User: The target is the uncharacterized protein PD_0970 from Xylella fastidiosa.

Target sequence: MNNEHRFEIDGITYLMTPANAMAAWQSLKRAGVLLRGMDADALTNTQGAASVALGAILSHLGDPAVTEIEALVFEQTAIKTPEGTTYRLSPDRLNEHFNTRRTHLLRVLMEGVKYQYSDFFAGGMAAFQELIPMPSAEKQ

Starting nanobody: QVQLVETGGGLVQPGGSLRLSCTASGFTFSDYYMNWVRQAPGKGLEWLSGISRSWGLTYYADSVKGRFTISRDNAKNTLYLQMNSLQPDDTAVYFCAKDGDPFGNYFNVGGLDIWGQGTQVTVSS

Predicted complex (target, then binder):
């Protein structure tokens, strides 16, 4: 993954930097319940595994299982206005910025999830599913 | 002046609890991941816990997971460590420390650039 991901919407620049790999992995493991139920036959193709996994995460935005993924994306995002003022996202800034730019919010989440998590699926979904912890404490 | 000041250390019996505070000044506290580190007598630095800037993501070394809780209050420029179930081998000087850049999240001592002077915690019967 690149050291920086940058994109622009309506004159606003969004800048993303890599999260710590173990922080990203921790958030992904907590989302593992959503990925565990996916059809294993449909996910054995390494070329499509990243798209399918990212789609599953994005289709469950707002679910407690992906709350840390959403938070990590926002923690690693800064905004640069056309006037050149730079803001790091925070819960207070989130409302201030996105109340008038709601179409940006979904795009930011999509870009961020893709940027932070795609490389975890380069070896295919089956390899990822072997790493997901068992649901029982006796199996941890 | 960039400064971190720890308070709240002291003497406690095994099984007891303490809450450490760290007050920050001279930098934009809410822009940085913050960390707790300790140094036991005659030992090296041990990273204990980290917390993200604003969304409350927390990280712990296995030695303290389940017993210690990191938190922060960005309005007060203050970092906290709630320590429960303390044992004699938790005896150490405890430091708060800032990650080296605004998106830094290293989870080790090597990435930390500004450190407090430390506060002594002693767990003894």
């Amino acid at each position: 993954m690149n050291n920086e991901h940058r994109f622009e919407i309506d004159g606003i620049t969004y800048l993303m930097t890599p999260a710590n790999a173990m922080a990203a992995w921790q958030s992904l493991k907590r989302a593992g319940v959503l990925l565990r139920g996916m059809d294993a036959d449909a996910l054995t193709n390494t070329q499509g595994a990243a798209s399918v996994a990212l789609g599953a995460i994005l289709s469950h935005l707002g679910d407690p299982a992906v709350t840390e993924i959403e938070a990590l994306v926002f923690e690693q995002t800064a905004i640069k206005t056309p006037e050149g003022t730079t803001y790091r996202l925070s819960p207070d800034r989130l409302n201030e910025h996105f109340n008038t730019r709601r179409t940006h919010l979904l795009r930011v989440l999509m870009e961020g999830v893709k940027y932070q998590y795609s490389d975890f699926f380069a070896g295919g979904m089956a390899a990822f599913q072997e790493l997901i912890p068992m649901p029982s404490a006796e199996k941890q | 002046q960039v400064q971190l000041v720890e308070t709240g250390g002291g003497l406690v019996q095994p099984g007891g609890s303490l809450r450490l505070s760290c007050t920050a000044s001279g930098f934009t506290f809410s822009d940085y991941y913050m960390n707790w580190v300790r140094q036991a007598p005659g030992k090296g630095l041990e990273w204990l816990s980290g917390i993200s800037r604003s969304w409350g993501l927390t990280y712990y070394a296995d030695s303290v997971k389940g017993r210690f809780t990191i938190s922060r209050d960005n309005a007060k420029n203050t970092l906290y460590l709630q320590m429960n179930s303390l044992q004699p081998d938790d005896t150490a000087v405890y430091f708060c420390a800032k990650d080296g850049d605004p998106f830094g999240n290293y989870f080790n001592v090597g990435g930390l650039d500004i450190w407090g002077q430390g506060t002594q915690v002693t767990v003894s019967s």

Reply: Every structure and change in binding discussed here is a prediction, not a measurement.

User: What do P102E and F107L do?

Reply: In the binder's CDR3, Pro102 rests against target Arg88, and Phe107 against target Asn20 and Ala23. Computed binding is about level, so the starting design remains the incumbent. Glu102 finds no lasting partner, while Leu107 meets target Met22, perhaps replacing some lost packing.

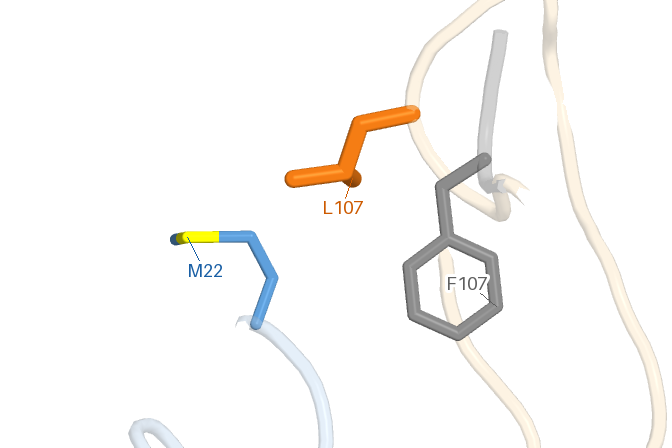
F107L beside target Met22, with the old binder overlaid on the new pose (old side chain gray, new orange, target blue). Only one of the repeated predictions is pictured each time, with dashes for its possible hydrogen bonds; a bond that most other predictions lack is treated as absent in the text.

User: And R53D with N108D?

Reply: Arg53 in CDR2 forms a salt bridge with target Glu75 and hydrogen-bonds to the backbone of Glu75 and Leu89; binder Asn108 has no stable contact. Computed binding goes down sharply, leaving no reliable pose. Asp53 may repel Glu75, though the substitutions cannot be separated.

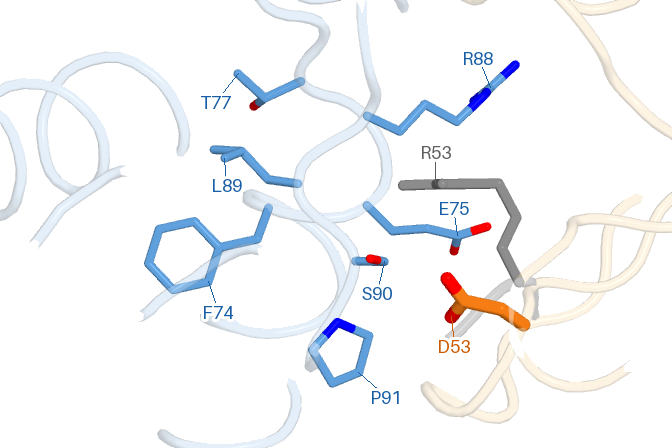
R53D among target Glu75, Arg88 and Leu89.

User: What about D31W with P102E?

Reply: Asp31 in CDR1 and Pro102 both lean on target Arg88. Predicted affinity is essentially unchanged. The pose shifts, with Trp31 unengaged and Glu102 against target Thr17, suggesting that the original packing is replaceable.

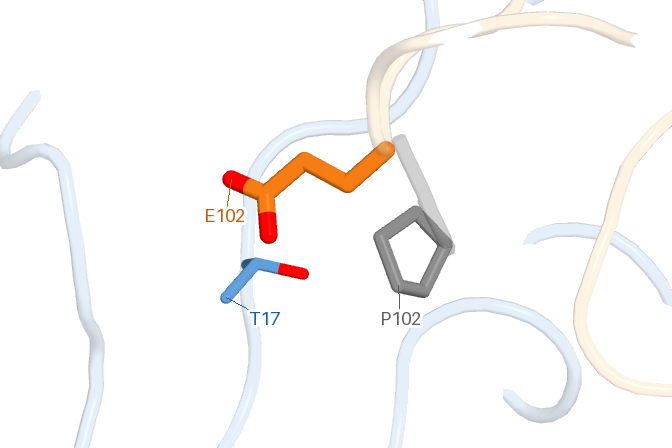
P102E near target Thr17, with the old binder overlaid.

User: How do R53G and P102Q fare?

Reply: Binder Arg53 pairs with target Glu75 and, like Pro102, touches target Arg88. This variant is a poorer predicted binder. Gly53 keeps only a backbone hydrogen bond to Glu75, and Gln102's backbone bonds to Arg88. Lost side-chain contacts or a looser loop could be responsible.

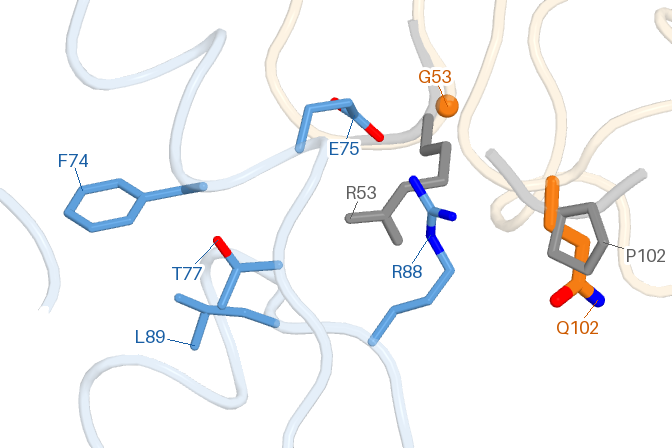
R53G and P102Q with target Glu75 and Arg88.

User: What happens with S30D and D99S?

Reply: Neither Ser30 in CDR1 nor Asp99 in CDR3 consistently touches the target. The pair is expected to enhance affinity, and this variant becomes the incumbent. The new residues make no lasting contact either. Elsewhere, binder Phe107 gains target Met22, while Phe103 leaves target Gln76 and Arg88. These contacts do not explain the gain.

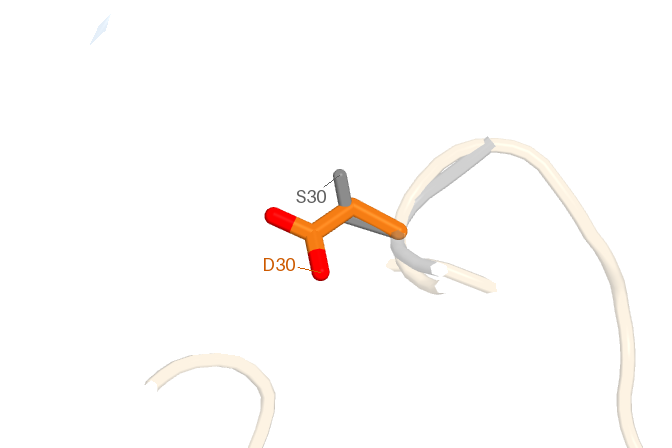
S30D, with no target residue near enough to draw.

User: What about R53N and F103V?

Reply: Binder Arg53 still pairs with target Glu75, and Phe103 in CDR3 lies on target Thr17 and Pro18. The modelled interaction gets much weaker, with no dependable pose. The shorter side chains may fail to reach those partners.

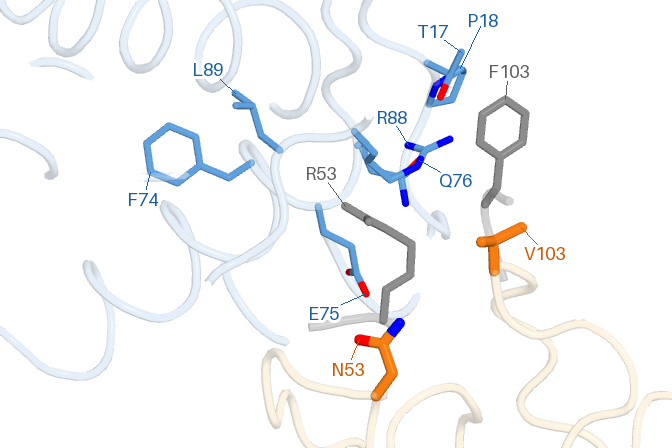
R53N and F103V with target Thr17, Pro18 and Glu75.

User: And R53N with W55R?

Reply: Near the Arg53 salt bridge, binder Trp55 nestles among target Ala71, Phe74, Glu75, Ser90, Pro91 and Leu94. The variant underperforms badly in silico, and its placement is uncertain. Charged arginine probably suits this largely nonpolar patch poorly, although Asn53 may contribute.

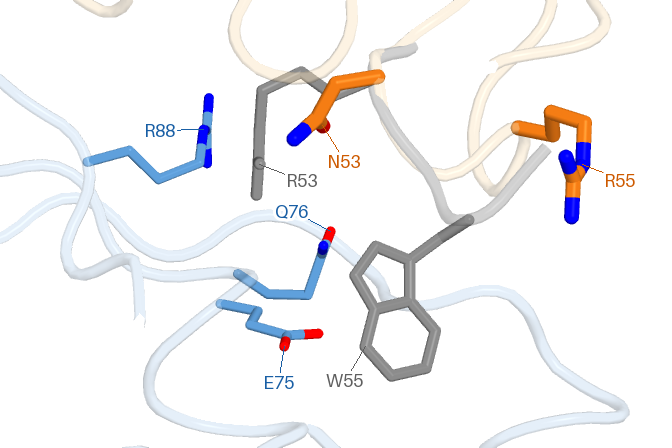
W55R and R53N near target Glu75, Gln76 and Arg88, with the old binder overlaid.

User: What do F103R and Y106I do?

Reply: Binder Phe103 covers target Thr17 and Pro18, while Tyr106 grazes target Asn20. Computed binding goes down steeply, and no clear pose emerges. Losing the aromatic rings may cost packing or alter CDR3's shape.

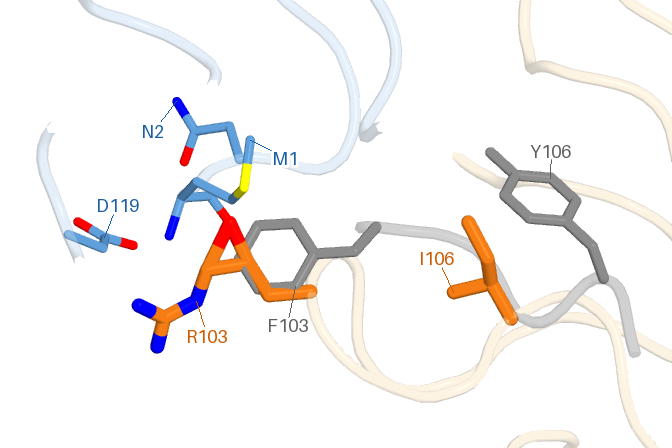
F103R and Y106I with target Met1, Asn2 and Asp119, the old binder overlaid.

User: How about D31E and F103T?

Reply: In the incumbent, Asp31 forms a salt bridge with target Arg88, and Phe103 sits on target Thr17 and Pro18. This is a far poorer predicted binder, lacking a trustworthy pose. Since Glu31 keeps the charge, trading a ring for small, polar threonine seems the likelier cause.

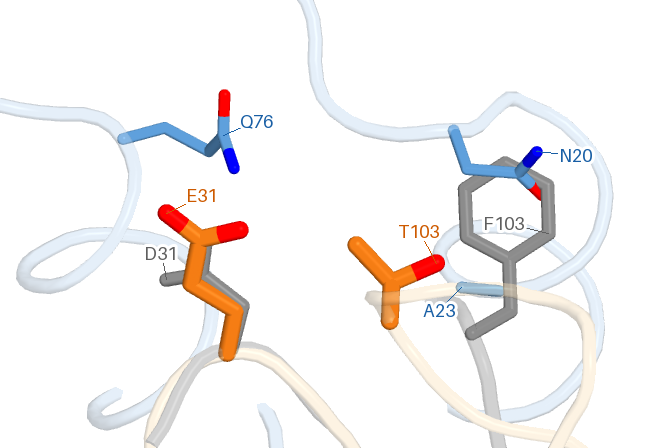
F103T and D31E with target Asn20, Ala23 and Gln76, the old binder overlaid.

User: And W55M with F103Y?

Reply: Binder Trp55 occupies the patch around target Phe74 and Pro91, and Phe103 the one at target Thr17. The pair is expected to reduce affinity greatly, and the pose is unresolved. Methionine lacks tryptophan's broad face and tyrosine adds a hydroxyl; either could spoil the fit.

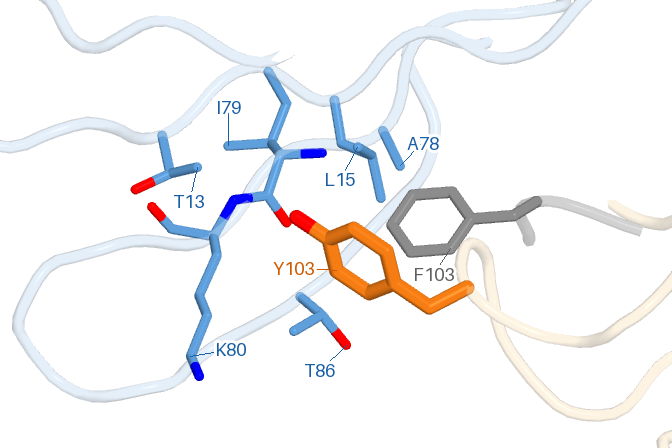
F103Y near target Leu15, Ala78 and Lys80, with the old binder overlaid.

User: What comes of Y33T and Y106N?

Reply: Tyr33 in CDR1 brushes target Glu75 and Gln76, as binder Tyr106 does target Asn20. The modelled interaction gets far weaker, with no settled pose. Such light contacts hardly explain this; the rings may support the binding loops.

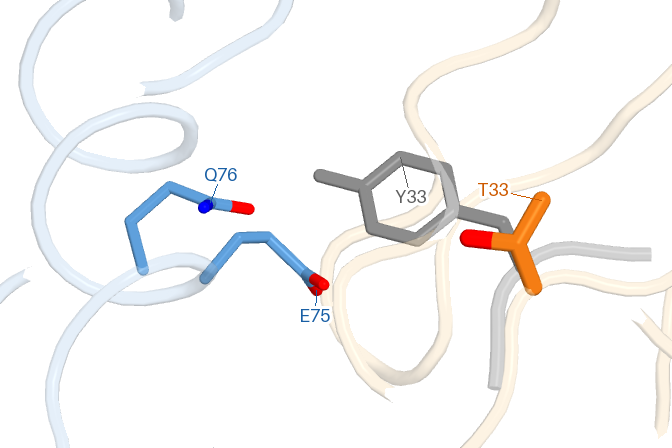
Y33T beside target Glu75 and Gln76.

User: What about R53A with P102E?

Reply: Binder Arg53 pairs with target Glu75 and lies against Arg88, while Pro102 skims target Gln76 and Arg88. Computed binding goes up, making this the incumbent. Ala53 keeps the backbone hydrogen bond to Glu75, the backbones of binder Glu102 and Asp31 bond to Arg88, and Phe103 regains Gln76. Removing a positive charge and adding a negative one near Arg88 may outweigh the lost salt bridge. Alanine may also steady the loop better than glycine, but neither substitution can take the credit alone.

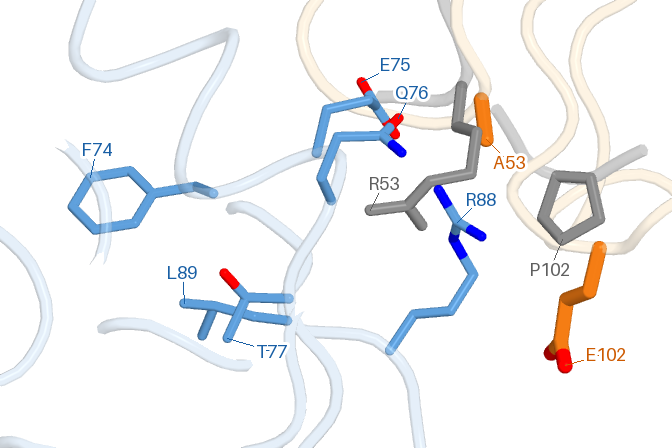
R53A and P102E with target Glu75, Gln76 and Arg88.

User: How do G100D and E102L fare?

Reply: Gly100 in CDR3 has no regular target contact, and Glu102's backbone bonds to target Arg88. The variant underperforms in silico. Leu102 keeps that bond and adds packing against Arg88, so contacts do not account for the loss. Perhaps the charge at 102 helps, or the loop needs glycine's flexibility.

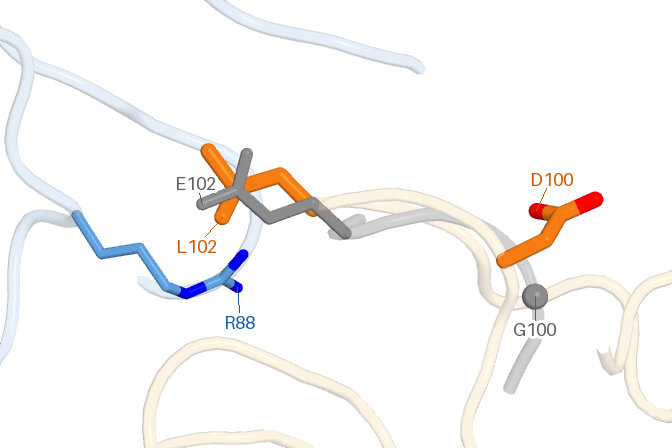
E102L and G100D with target Arg88.

User: And D30S with F107M?

Reply: Binder Asp30 only grazes target Arg88, and Phe107 rests on target Asn20. This variant is a better predicted binder and takes over as incumbent. The restored Ser30 also grazes Arg88, while Met107 reaches both Asn20 and target Ala23, though Ala53 loses its backbone bond to target Glu75. Flexible methionine may fit this surface better, but its effect is not isolated.

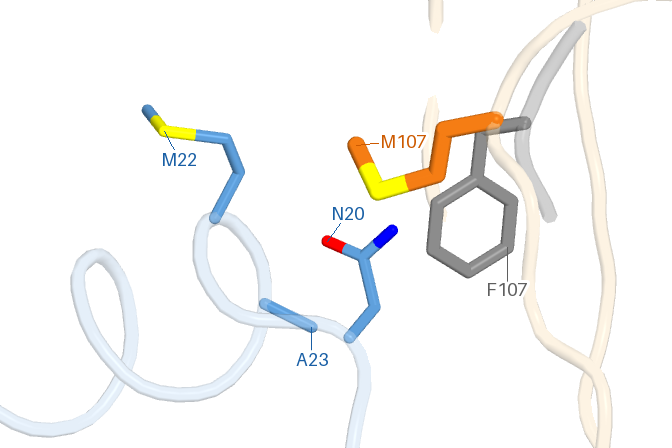
F107M beside target Asn20, Met22 and Ala23.

User: What do D31Q and S54Y do?

Reply: Binder Asp31 touches target Arg88 and Ser54 touches target Ser90, their backbones bonding to Arg88 and target Glu75 respectively. Computed binding holds about steady, and the incumbent stays. Both bonds survive, and Tyr54 adds packing on Arg88. Reliance on backbone atoms probably makes these positions tolerant.

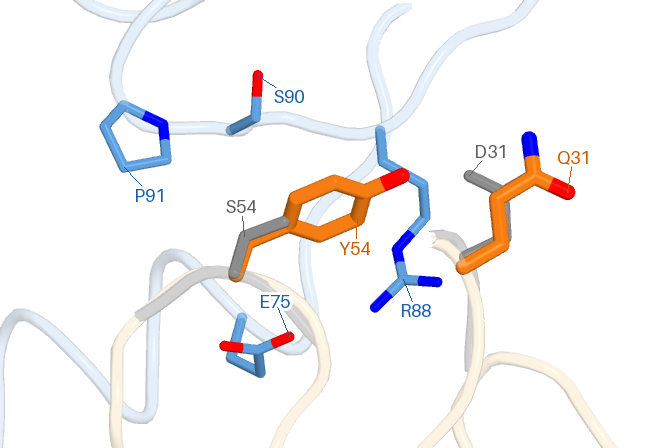
S54Y and D31Q with target Glu75, Arg88 and Ser90.

User: What about A53R and M107F?

Reply: Binder Ala53 lightly touches target Glu75 and Arg88, and Met107 lies on target Asn20 and Ala23. Restoring the original residues is expected to reduce affinity. Arg53 regains its salt bridge but sits near the likewise positive Arg88, which loses its bonds to the binder's Asp31 and Glu102 backbones. Phe107 moves to target Met22 and Gln26. Repulsion, altered packing or both may be the cause.

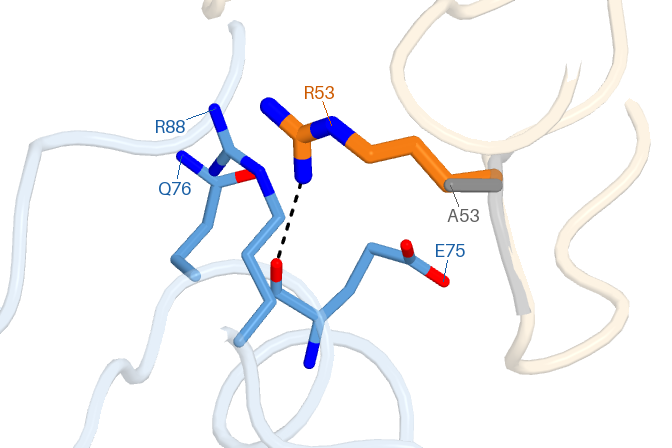
A53R among target Glu75, Gln76 and Arg88.

User: And S30Q with S54N?

Reply: Binder Ser30 skims target Arg88, while Ser54 meets target Ser90 and bonds through its backbone to Glu75. The modelled interaction is about as strong, so neither substitution is kept. Gln30 has no lasting contact and Asn54 reproduces serine's, again suggesting tolerant positions.

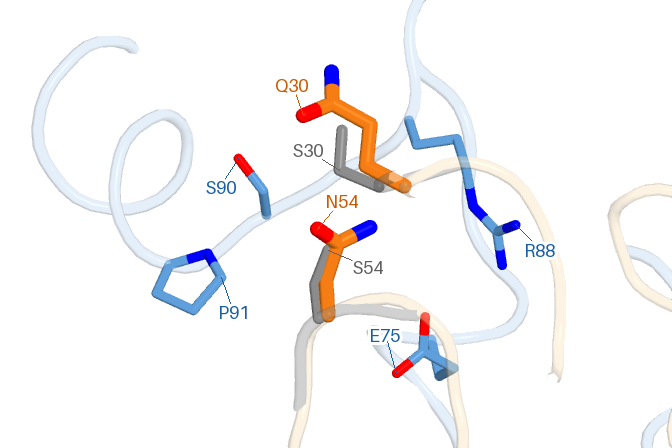
S54N and S30Q with target Glu75, Arg88 and Ser90.

User: What happens with Y33D and W55Y?

Reply: Binder Tyr33 lies against target Glu75 and hydrogen-bonds to Gln76. Trp55 fills its patch and bonds to the backbone of target Leu89. Computed binding goes down heavily, without a credible pose. Asp33 may repel Glu75, and tyrosine probably cannot match tryptophan's shape and bonding geometry.

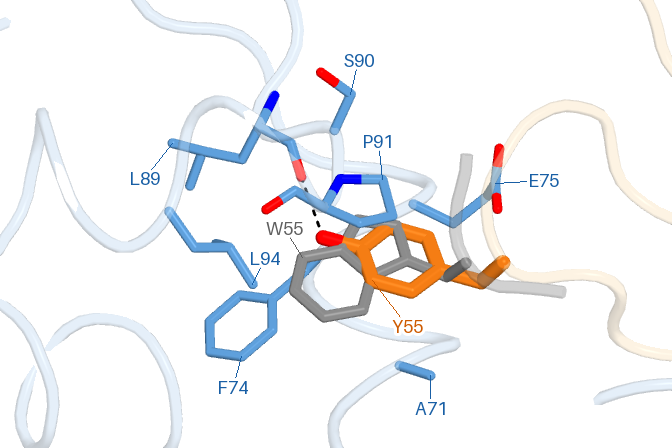
W55Y among target Phe74, Leu89, Pro91 and Leu94.

User: How about A53Y and L57W?

Reply: In CDR2, Ala53 brushes target Glu75 and Arg88, and Leu57 rests on the target helix at Ala71 and Leu72. The variant underperforms severely in silico and cannot be placed reliably. The bulkier side chains may crowd the loop away from the target.

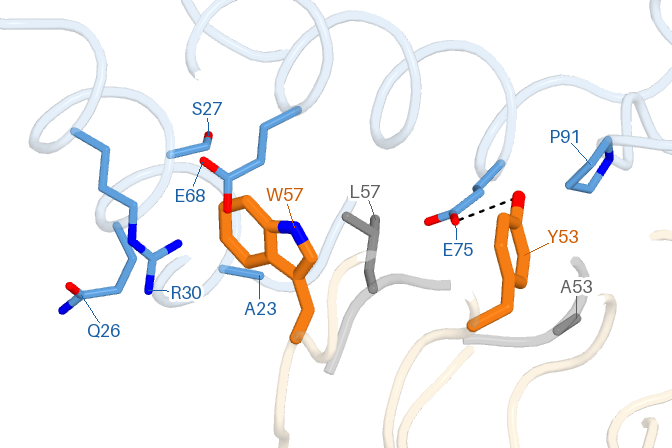
L57W and A53Y with target Gln26, Glu68 and Glu75, the old binder overlaid.

User: Which design comes out best overall?

Reply: The incumbent, carrying R53A, D99S, P102E and F107M, is a far better predicted binder than the start, with a confidently modelled interface.

Final sequence: QVQLVETGGGLVQPGGSLRLSCTASGFTFSDYYMNWVRQAPGKGLEWLSGISASWGLTYYADSVKGRFTISRDNAKNTLYLQMNSLQPDDTAVYFCAKSGDEFGNYMNVGGLDIWGQGTQVTVSS

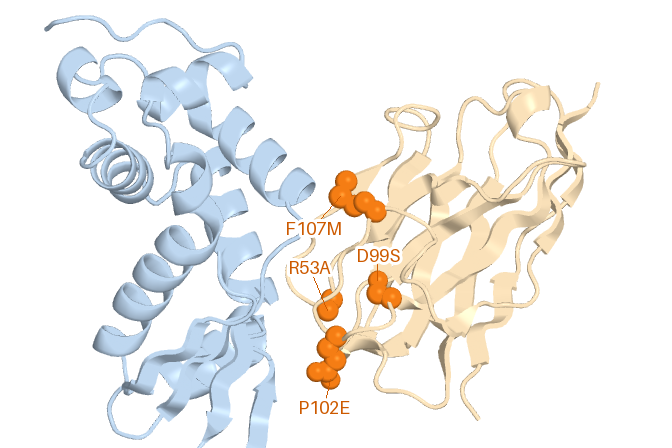
The final complex, target pale blue and binder pale orange, with side chains that differ from the start as orange spheres.

User: What does this target want from a binder?

Reply: The predictions favor Trp55 on the patch around target Phe74 and Pro91, Leu57 on the neighboring helix, and Tyr33, Ser52 and Ser54's backbone hydrogen-bonding to target Glu75 or Gln76. In CDR3, they favor aromatic Phe103 against target Thr17 and Gln76, flexible Met107 by target Asn20 and Ala23, and Ser99 outside the contacts. Around target Arg88, they prefer small Ala53 combined with acidic Glu102, while binder positions 30, 31 and 54 accept some variety.

Because the substitutions come in pairs, individual preferences remain inferences. Still, the predictions argue against replacing binder Trp55, Phe103 or Tyr33, placing acids beside target Glu75, or putting large rings at binder positions 53 and 57 together.